A lysine stands out on the helical face of this target, a DUF4416 family protein from Flavobacterium, its positive charge set among hydrophobic and acidic side chains. The binder is a nanobody, numbered sequentially along its chain. All structures and binding effects described here are computed, not measured.

Target sequence: MSEECKIWFPHEIFYIESLLSITRTILSEKNVVVTVLDQIQEGDYENGKILIDAVQNICTQAALISKFFWPVSRTKIHKGRGKRLREAYGIHEQNCLKDKQVRNFIEHFDEKLDLYLSEFTAGTIIPIYVGPRIDMEAKQIFRGYFLNEAVFTILHLEYKIIPIIDEIERIHLLLEQDFISGRFSN

Starting nanobody: QVQLQESGGGLVQAGGSLRLSCAASGTIFRLIDMGWYRQAPGKERELVASISSFGGTDYADSVKGRFTISRDNAKNTVYLQMNSLKPEDTAVYYCAVLLFDVPTSRNRPAYWGQGTQVTVSS

Predicted complex (target, then binder):
């Protein structure tokens, strides 16, 4: 029995296309982020919610692709797929997509929201914030984006967007090459 | 709006070198991909080199080994080091911001600089 689970060659294209769907989505949301940040640089904050929705979706998609590389289930078939995909795309243990907070972004959001709100029975929760980092001890931000740091915050959690986007761009280029042949190059 | 300012063009003898610079305005430079394009008289504008926000590079075959694209995020500037210049490299060189183009699944120019003339004499 092989110590490594291999993806059968005719199945590789289905993983390639599934991952491409995710990377294309993230790169499309990056366009939105860049566009709105350019407006904000000119003093126009009108589309701040659109920026927040875009970075939130980047995190959602990052969680989805992270589970392809590091499956939640420890069953041999799933672990083998994760290992094979990490090998194919040069993904190492120090990768930002392995971050537990990133992987768990979409898990139980409804329950996390319930717990978050139950802790704030006094004071003000700001629904949407875009701007420089502020002191959160006196104010609470439901969803926000800290401009200078490129940090998305939701429910007290913080996500560094640039490392995620950079890694997705790298992976996307490799996926497009593999899509042409329908096979992993590595 | 992102504004791009090219500099460093000029007249140089064949075999010589030039370094083009492209200063980008704004705080979004860390997120943007950049490219250098060129347009010779009577020809279509063509990609010369591109650099992603994470520093990944790509080059047209005609310039590989001679040109190097780089970026300095602290200065919001992209450079094109052009070595071993040939008369065929004569063109107006344009800096561009690249955005992801969903239909083609790759980056495409979205914003352009004014251009800088490079002339290589024989």
């Amino acid at each position: 029995m092989s110590e490594e689970c291999k993806i059968w060659f005719p199945h590789e294209i289905f993983y390639i296309e599934s991952l491409l769907s995710i990377t294309r989505t993230i790169l499309s949301e990056k366009n939105v982020v860049v566009t709105v940040l350019d407006q904000i640089q000119e003093g126009d904050y009108e589309n701040g919610k659109i920026l927040i929705d875009a970075v939130q979706n980047i995190c959602t998609q990052a969680a989805l692709i992270s589970k392809f590389f590091w499956p939640v289930s420890r069953t041999k078939i799933h672990k083998g797929r994760g290992k094979r995909l990490r090998e194919a795309y040069g993904i190492h243990e120090q990768n930002c997509l392995k971050d537990k907070q990133v992987r768990n972004f979409i898990e139980h959001f409804d329950e996390k929201l319930d717990l978050y709100l139950s802790e704030f029975t006094a004071g003000t929760i700001i629904p949407i914030y875009v701007g420089p980092r502020i002191d959160m001890e006196a104010k609470q931000i439901f969803r926000g984006y800290f401009l200078n740091e490129a940090v998305f915050t939701i429910l007290h959690l913080e996500y560094k967007i640039i490392p995620i986007i950079d890694e997705i761009e790298r992976i996307h280029l490799l996926l497009e090459q593999d899509f042409i042949s329908g096979r992993f190059s590595n | 709006q992102v504004q791009l300012q090219e500099s460093g063009g000029g007249l140089v003898q064949a075999g010589g070198s030039l370094r083009l610079s492209c200063a980008a305005s704004g705080t979004i430079f860390r997120l943007i991909d950049m490219g250098w394009y060129r347009q010779a008289p009577g020809k279509e504008r063509e990609l010369v080199a591109s650099i992603s926000s994470f520093g990944g590079t790509d080059y047209a075959d005609s310039v590989k080994g001679r040109f190097t694209i780089s970026r300095d995020n602290a200065k919001n500037t992209v450079y094109l080091q052009m070595n071993s210049l040939k008369p065929e490299d004569t063109a107006v060189y344009y800096c561009a911001v690249l955005l992801f183009d969903v239909p083609t699944s790759r980056n495409r120019p979205a914003y352009w600089g004014q251009g800088t003339q490079v002339t290589v004499s024989s």

That lysine is the target's Lys30, which initially forms a salt bridge with Asp33 in the binder's CDR1. Each mutant is compared with the parent sequence, the best design up to that point.

For V102P in CDR3, the predicted effect on binding is favorable. Valine and proline alike only graze target Ser28, so direct contact does not explain the gain, though proline may stiffen the loop. Elsewhere, binder Ser25 and Thr27 gain side-chain hydrogen bonds to target Gln41, while the Lys30 salt bridge is lost. This mutant becomes the parent sequence.

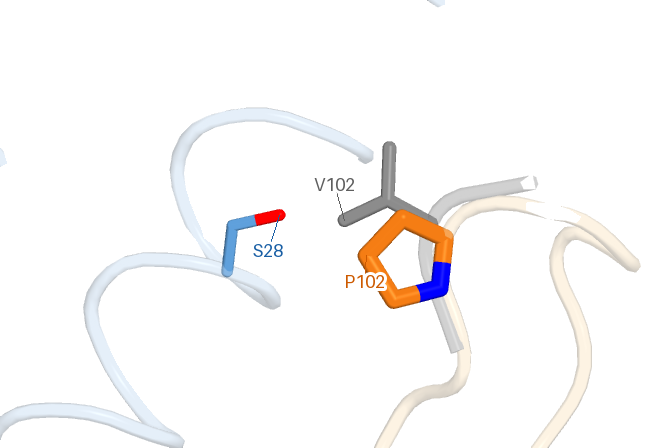
V102P beside target Ser28, with the old side chain in gray, the new one in orange and target residues in blue. Here and below, any dashes link polar atoms that lie close in one sampled model; the discussion ignores those that don't recur across predictions.

Next, S53Y in CDR2 and F100N in CDR3 are examined together. Predicted binding is greatly diminished, and the pair is dropped. In the parent, Ser53 hydrogen-bonds to target Asp166 and Glu169, and Phe100 lies against target Arg24, Leu27 and His172. The mutant cannot be placed reliably on the target. Crowding by tyrosine or loss of the phenyl ring could each be responsible.

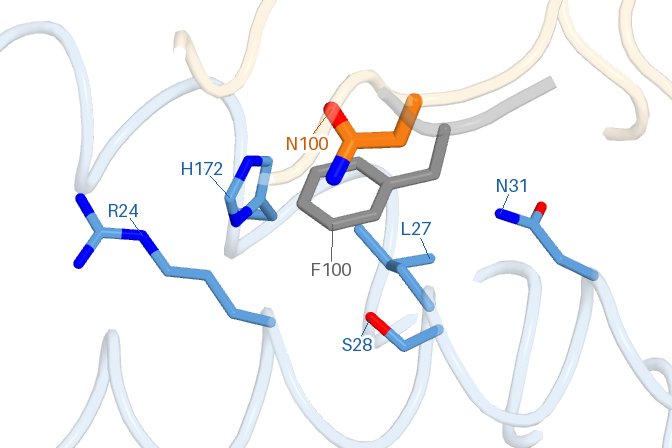
F100N, laid onto the earlier pose, with target Arg24, Leu27, Ser28, Asn31 and His172.

Modelling F54M in CDR2 suggests much poorer binding, so the parent stays. Phenylalanine rests on target Asp166, Glu169 and Arg170, whereas methionine misses Glu169. Charged side chains have nonpolar stems, and a flat ring probably covers them better than a flexible chain does.

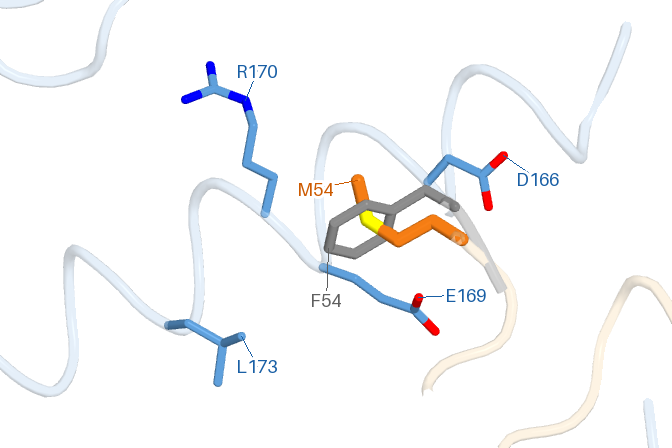
F54M with target Asp166, Glu169, Arg170 and Leu173.

When you put I28V into CDR1, predicted affinity holds. Valine keeps isoleucine's contacts with target Val34 and Leu37 and also touches Asp38. The extra carbon of isoleucine seems dispensable, but removing it brings no advantage, and the parent is unchanged.

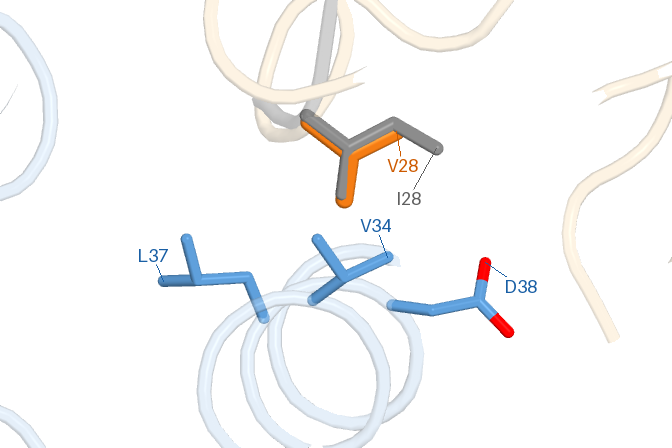
I28V with target Val34, Leu37 and Asp38.

For T27G in CDR1 with Y111V in CDR3, the prediction is essentially no effect. Threonine's packing on target Leu37 and Gln41 and its hydrogen bond to Gln41 give way to glycine backbone bonds with Asp38 and Gln41, which may compensate. Tyrosine only brushes target Thr35, and valine makes no lasting contact. Neither mutation is kept.

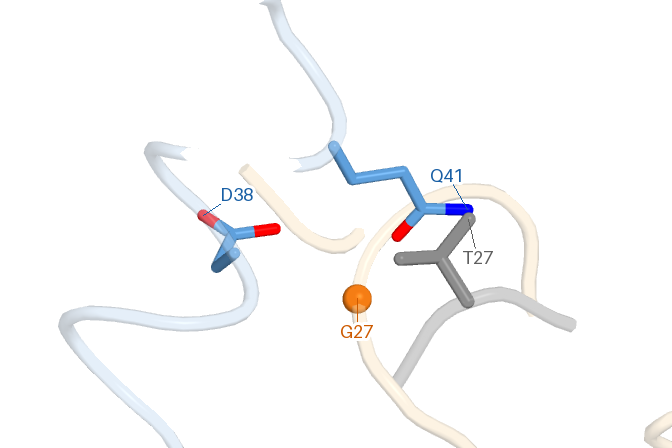
T27G with target Asp38 and Gln41, the old binder laid onto the new pose.

Here L31T in CDR1 is examined. Computed binding is sharply diminished, and leucine stays. The backbone bond to target Lys30 survives, but the side chain trades target Val34 for Ile162, and binder Ser25 and Thr27 lose their hydrogen bonds to target Gln41. A short, polar threonine is presumably a poor match for this hydrophobic patch.

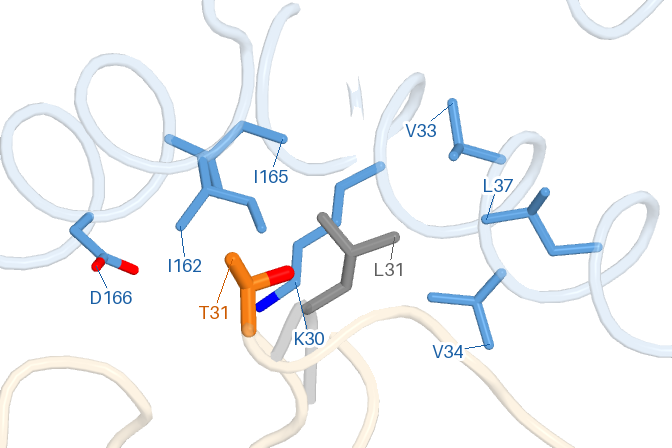
L31T with target Lys30, Val34, Leu37, Ile162 and Ile165.

Modelling S105L in CDR3 suggests far poorer binding. Serine hydrogen-bonds to target Arg24, His172 and Glu176, while leucine merely leans on Arg24. This polar cluster appears to need a hydrogen-bonding partner, which a hydrocarbon side chain cannot be. The mutation is discarded.

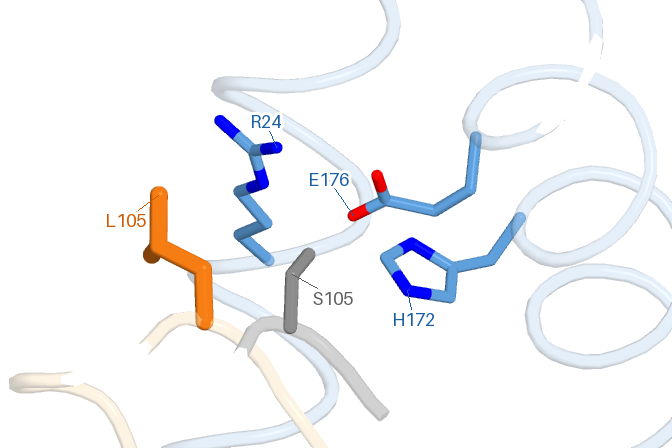
S105L with target Arg24, His172 and Glu176.

When you put F54L into the binder, predicted affinity falls steeply. No dependable pose emerges to compare with phenylalanine's seat on target Asp166, Glu169 and Arg170. Together with methionine, leucine implies that hydrophobicity alone is insufficient here, and the parent keeps its ring.

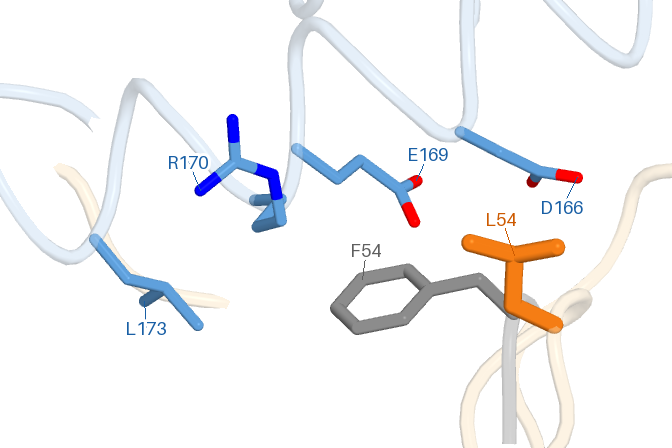
F54L with target Asp166, Glu169, Arg170 and Leu173.

For L99R in CDR3, the computed effect is favorable. Leucine offers only packing on target Val34. Arginine preserves that, and adds a hydrogen bond to target Thr35 and a salt bridge with Asp38, probably because it has both a nonpolar stem and a far-reaching positive tip. Target Asp38 also exchanges binder Gln1 and Val2 for Thr27 and Ile28 as partners, and the Lys30 salt bridge returns. L99R joins the parent sequence.

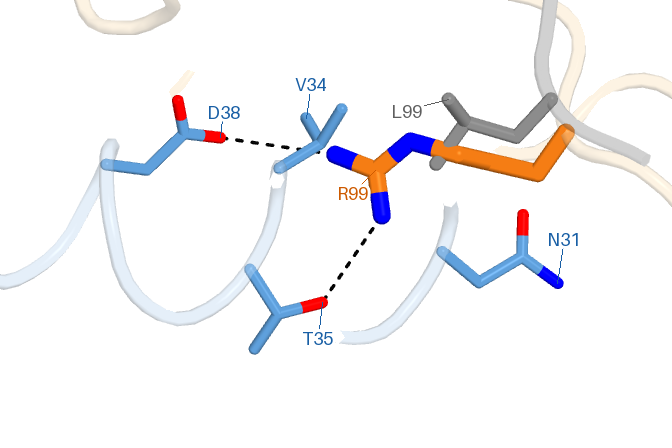
L99R with target Asn31, Val34, Thr35 and Asp38.

Now I28V is examined in this new background. Predicted binding is about the same. Both side chains contact target Leu37, both backbones bond to Asp38, and valine also touches Gln41. Either branched residue seems to serve, and isoleucine remains.

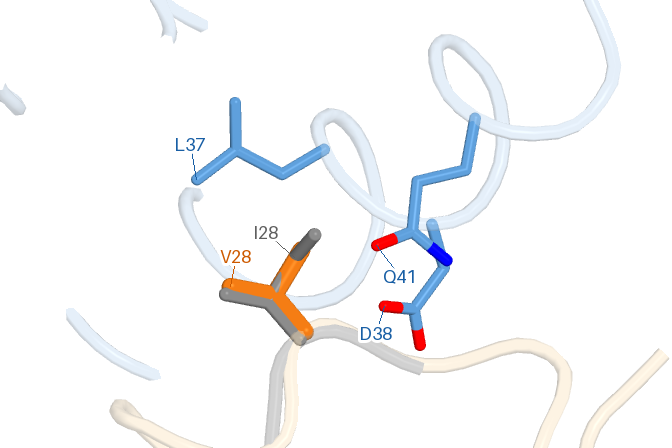
I28V with target Leu37, Asp38 and Gln41.

Modelling I32S in CDR1 with N107F in CDR3 suggests better binding. Isoleucine has only glancing contact with target Val34, and serine has no steady partner. Asparagine scarcely reaches target Glu169, but phenylalanine settles against Leu27, Glu169 and Leu173. Covering those leucines is a plausible source of the gain, although this mutant cannot separate the two changes. Binder Arg99 loses target Val34 and Thr35 but retains its salt bridge. Both mutations enter the parent sequence.

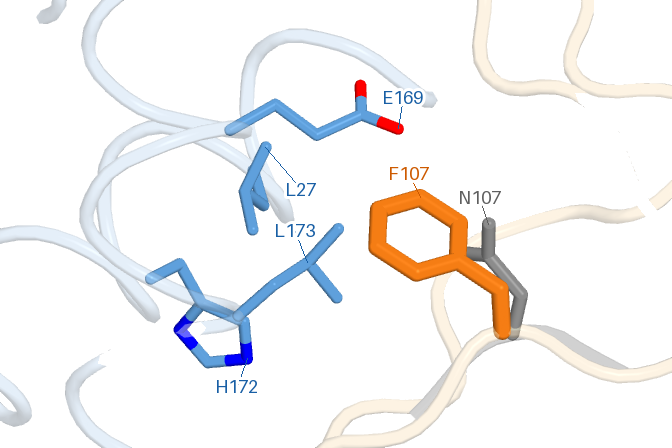
N107F with target Leu27, Glu169, His172 and Leu173.

When you put T27Q into the binder, predicted affinity falls. Threonine's hydrogen bond to target Asp38 is replaced by a backbone bond to Gln41, and neighboring binder Ile28 loses its own bond to Asp38. Since glycine was tolerated in an earlier pair, the trouble may be that a longer side chain shifts the loop. Threonine stays.

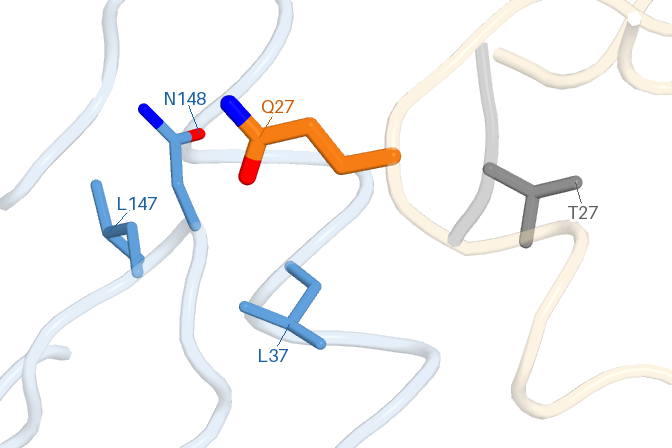
T27Q with target Leu37, Leu147 and Asn148, the old binder laid onto the new pose.

For S105N, the prediction is no appreciable effect. Asparagine keeps the hydrogen bond to target Arg24 and the backbone bond to His172, and packs against Leu20 and His172. It lets go of target Glu176, which instead pairs with binder Arg106. Unlike leucine, another small polar residue apparently satisfies this cluster. The parent retains serine.

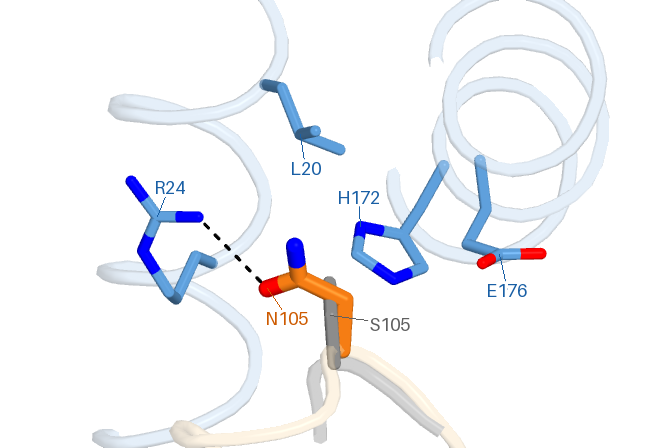
S105N with target Leu20, Arg24, His172 and Glu176.

Here S53F and S105P are examined together. Modelled binding is heavily diminished, and neither is adopted. Phenylalanine gives up Ser53's hydrogen bond to target Lys30 and presses against Lys30, Ile165, Asp166 and Glu169. Proline touches target Arg24 but forfeits all of Ser105's hydrogen bonds. That echoes S105L, though the new ring may share the blame.

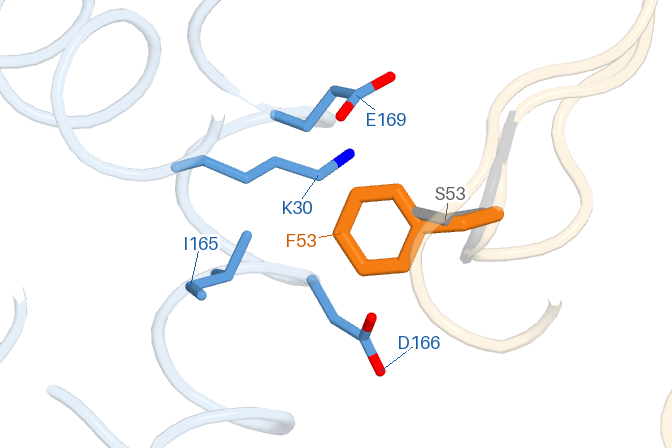
S53F with target Lys30, Ile165, Asp166 and Glu169.

Modelling D33Y with R99V suggests poorer binding. Tyrosine removes a likely repulsion between binder Asp33 and target Glu169, but also the salt bridge with Lys30, and it only skims the surface. Valine loses arginine's salt bridge with target Asp38 and hardly reaches Asn31. Either lost charge pair could account for the decline, and the parent keeps both.

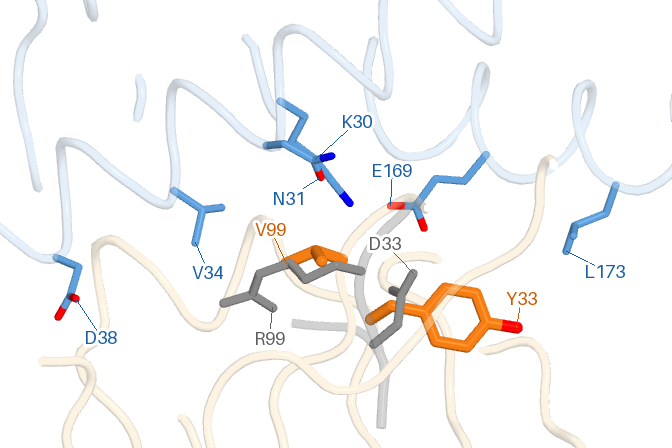
D33Y and R99V with target Lys30, Asn31, Val34, Asp38, Glu169 and Leu173.

When you put F107G into the binder, predicted affinity drops a long way. The packing on target Leu27, Glu169 and Leu173 disappears, and binder Ser105 loses its hold on target Arg24. Glycine may also loosen the loop, but the result supports the ring as the useful part of the earlier I32S and N107F pair. Phenylalanine stays.

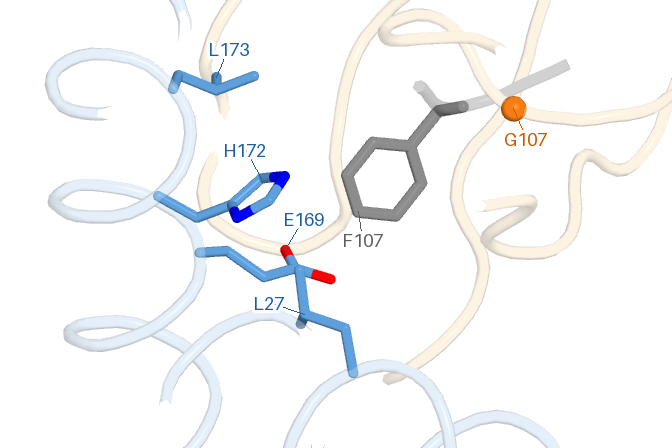
F107G with target Leu27, Glu169, His172 and Leu173.

For L31I with F54Q, the computed effect is strongly unfavorable. Isoleucine keeps target Lys30 and Val34 but swaps Ile165 for Ile162. Glutamine abandons target Glu169, Arg170 and Leu173, lying instead against Ile162, Pro163 and Asp166. Earlier replacements of Phe54 make the missing ring a likely cause, without clearing isoleucine. The parent is unchanged.

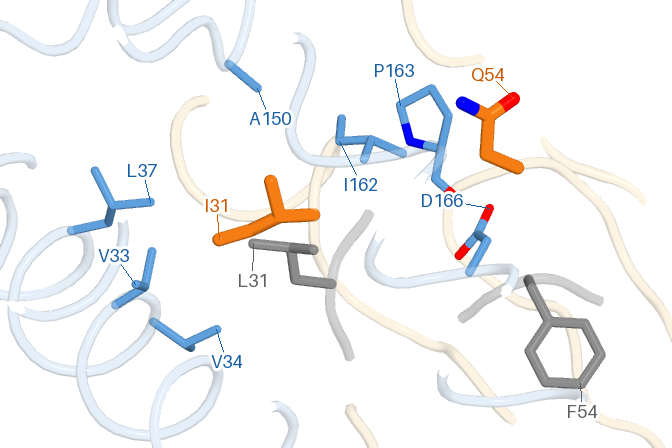
L31I and F54Q with target Val34, Leu37, Ile162, Pro163 and Asp166.

Here S53L and F54D are examined together. Predicted binding is diminished. Leucine loses serine's bond to target Lys30 but packs on Ile162, Ile165 and Asp166. Aspartate gives up most of the ring's footprint and puts a negative charge beside target Asp166. Both new residues form backbone bonds to Asp166, which may explain why the loss is milder than with other Phe54 replacements. The pair is not kept.

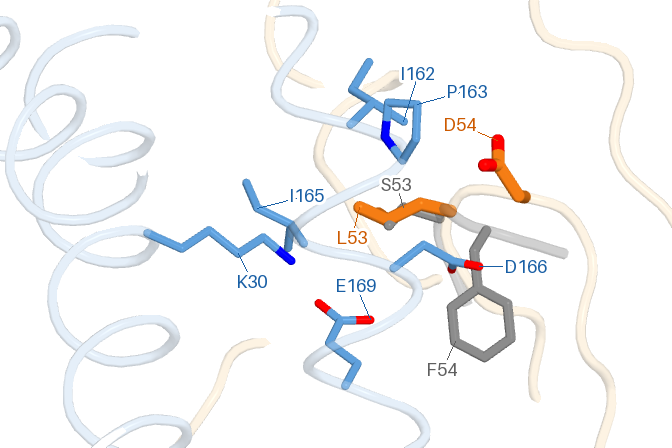
S53L and F54D with target Lys30, Ile162, Ile165, Asp166 and Glu169, the old binder laid onto the new pose.

The best design overall carries I32S, L99R, V102P and N107F. It is predicted to bind far better than the starting nanobody, with a confidently modelled interface.

Final nanobody: QVQLQESGGGLVQAGGSLRLSCAASGTIFRLSDMGWYRQAPGKERELVASISSFGGTDYADSVKGRFTISRDNAKNTVYLQMNSLKPEDTAVYYCAVLRFDPPTSRFRPAYWGQGTQVTVSS

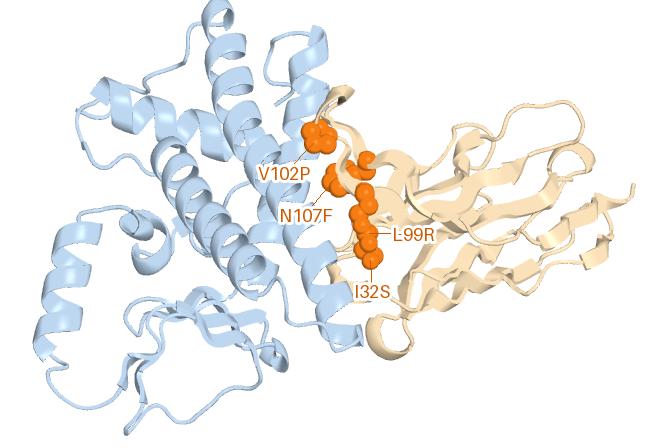
The final complex, with the target in pale blue, the binder in pale orange and side chains that differ from the start as orange spheres.

Against this target, the predictions favor phenylalanine at binder position 54, over target Asp166, Glu169, Arg170 and Leu173, and at 107, over Leu27, Glu169 and Leu173. They favor leucine at 31 against target Val34 and Ile165, arginine at 99 opposite target Asp38, and serine or asparagine at 105 for the polar cluster around target Arg24. Binder position 28 accepts isoleucine or valine, and proline helps at 102 for no evident reason of contact. Binder Asp33 and Ser53, which meet target Lys30, and Phe100, which covers target Leu27, also look worth keeping, though each was changed only alongside another residue. The predictions argue against removing the rings at 54 and 107, placing threonine at 31 or glutamine at 27, and putting a nonpolar residue at 105, where the target offers hydrogen bonds.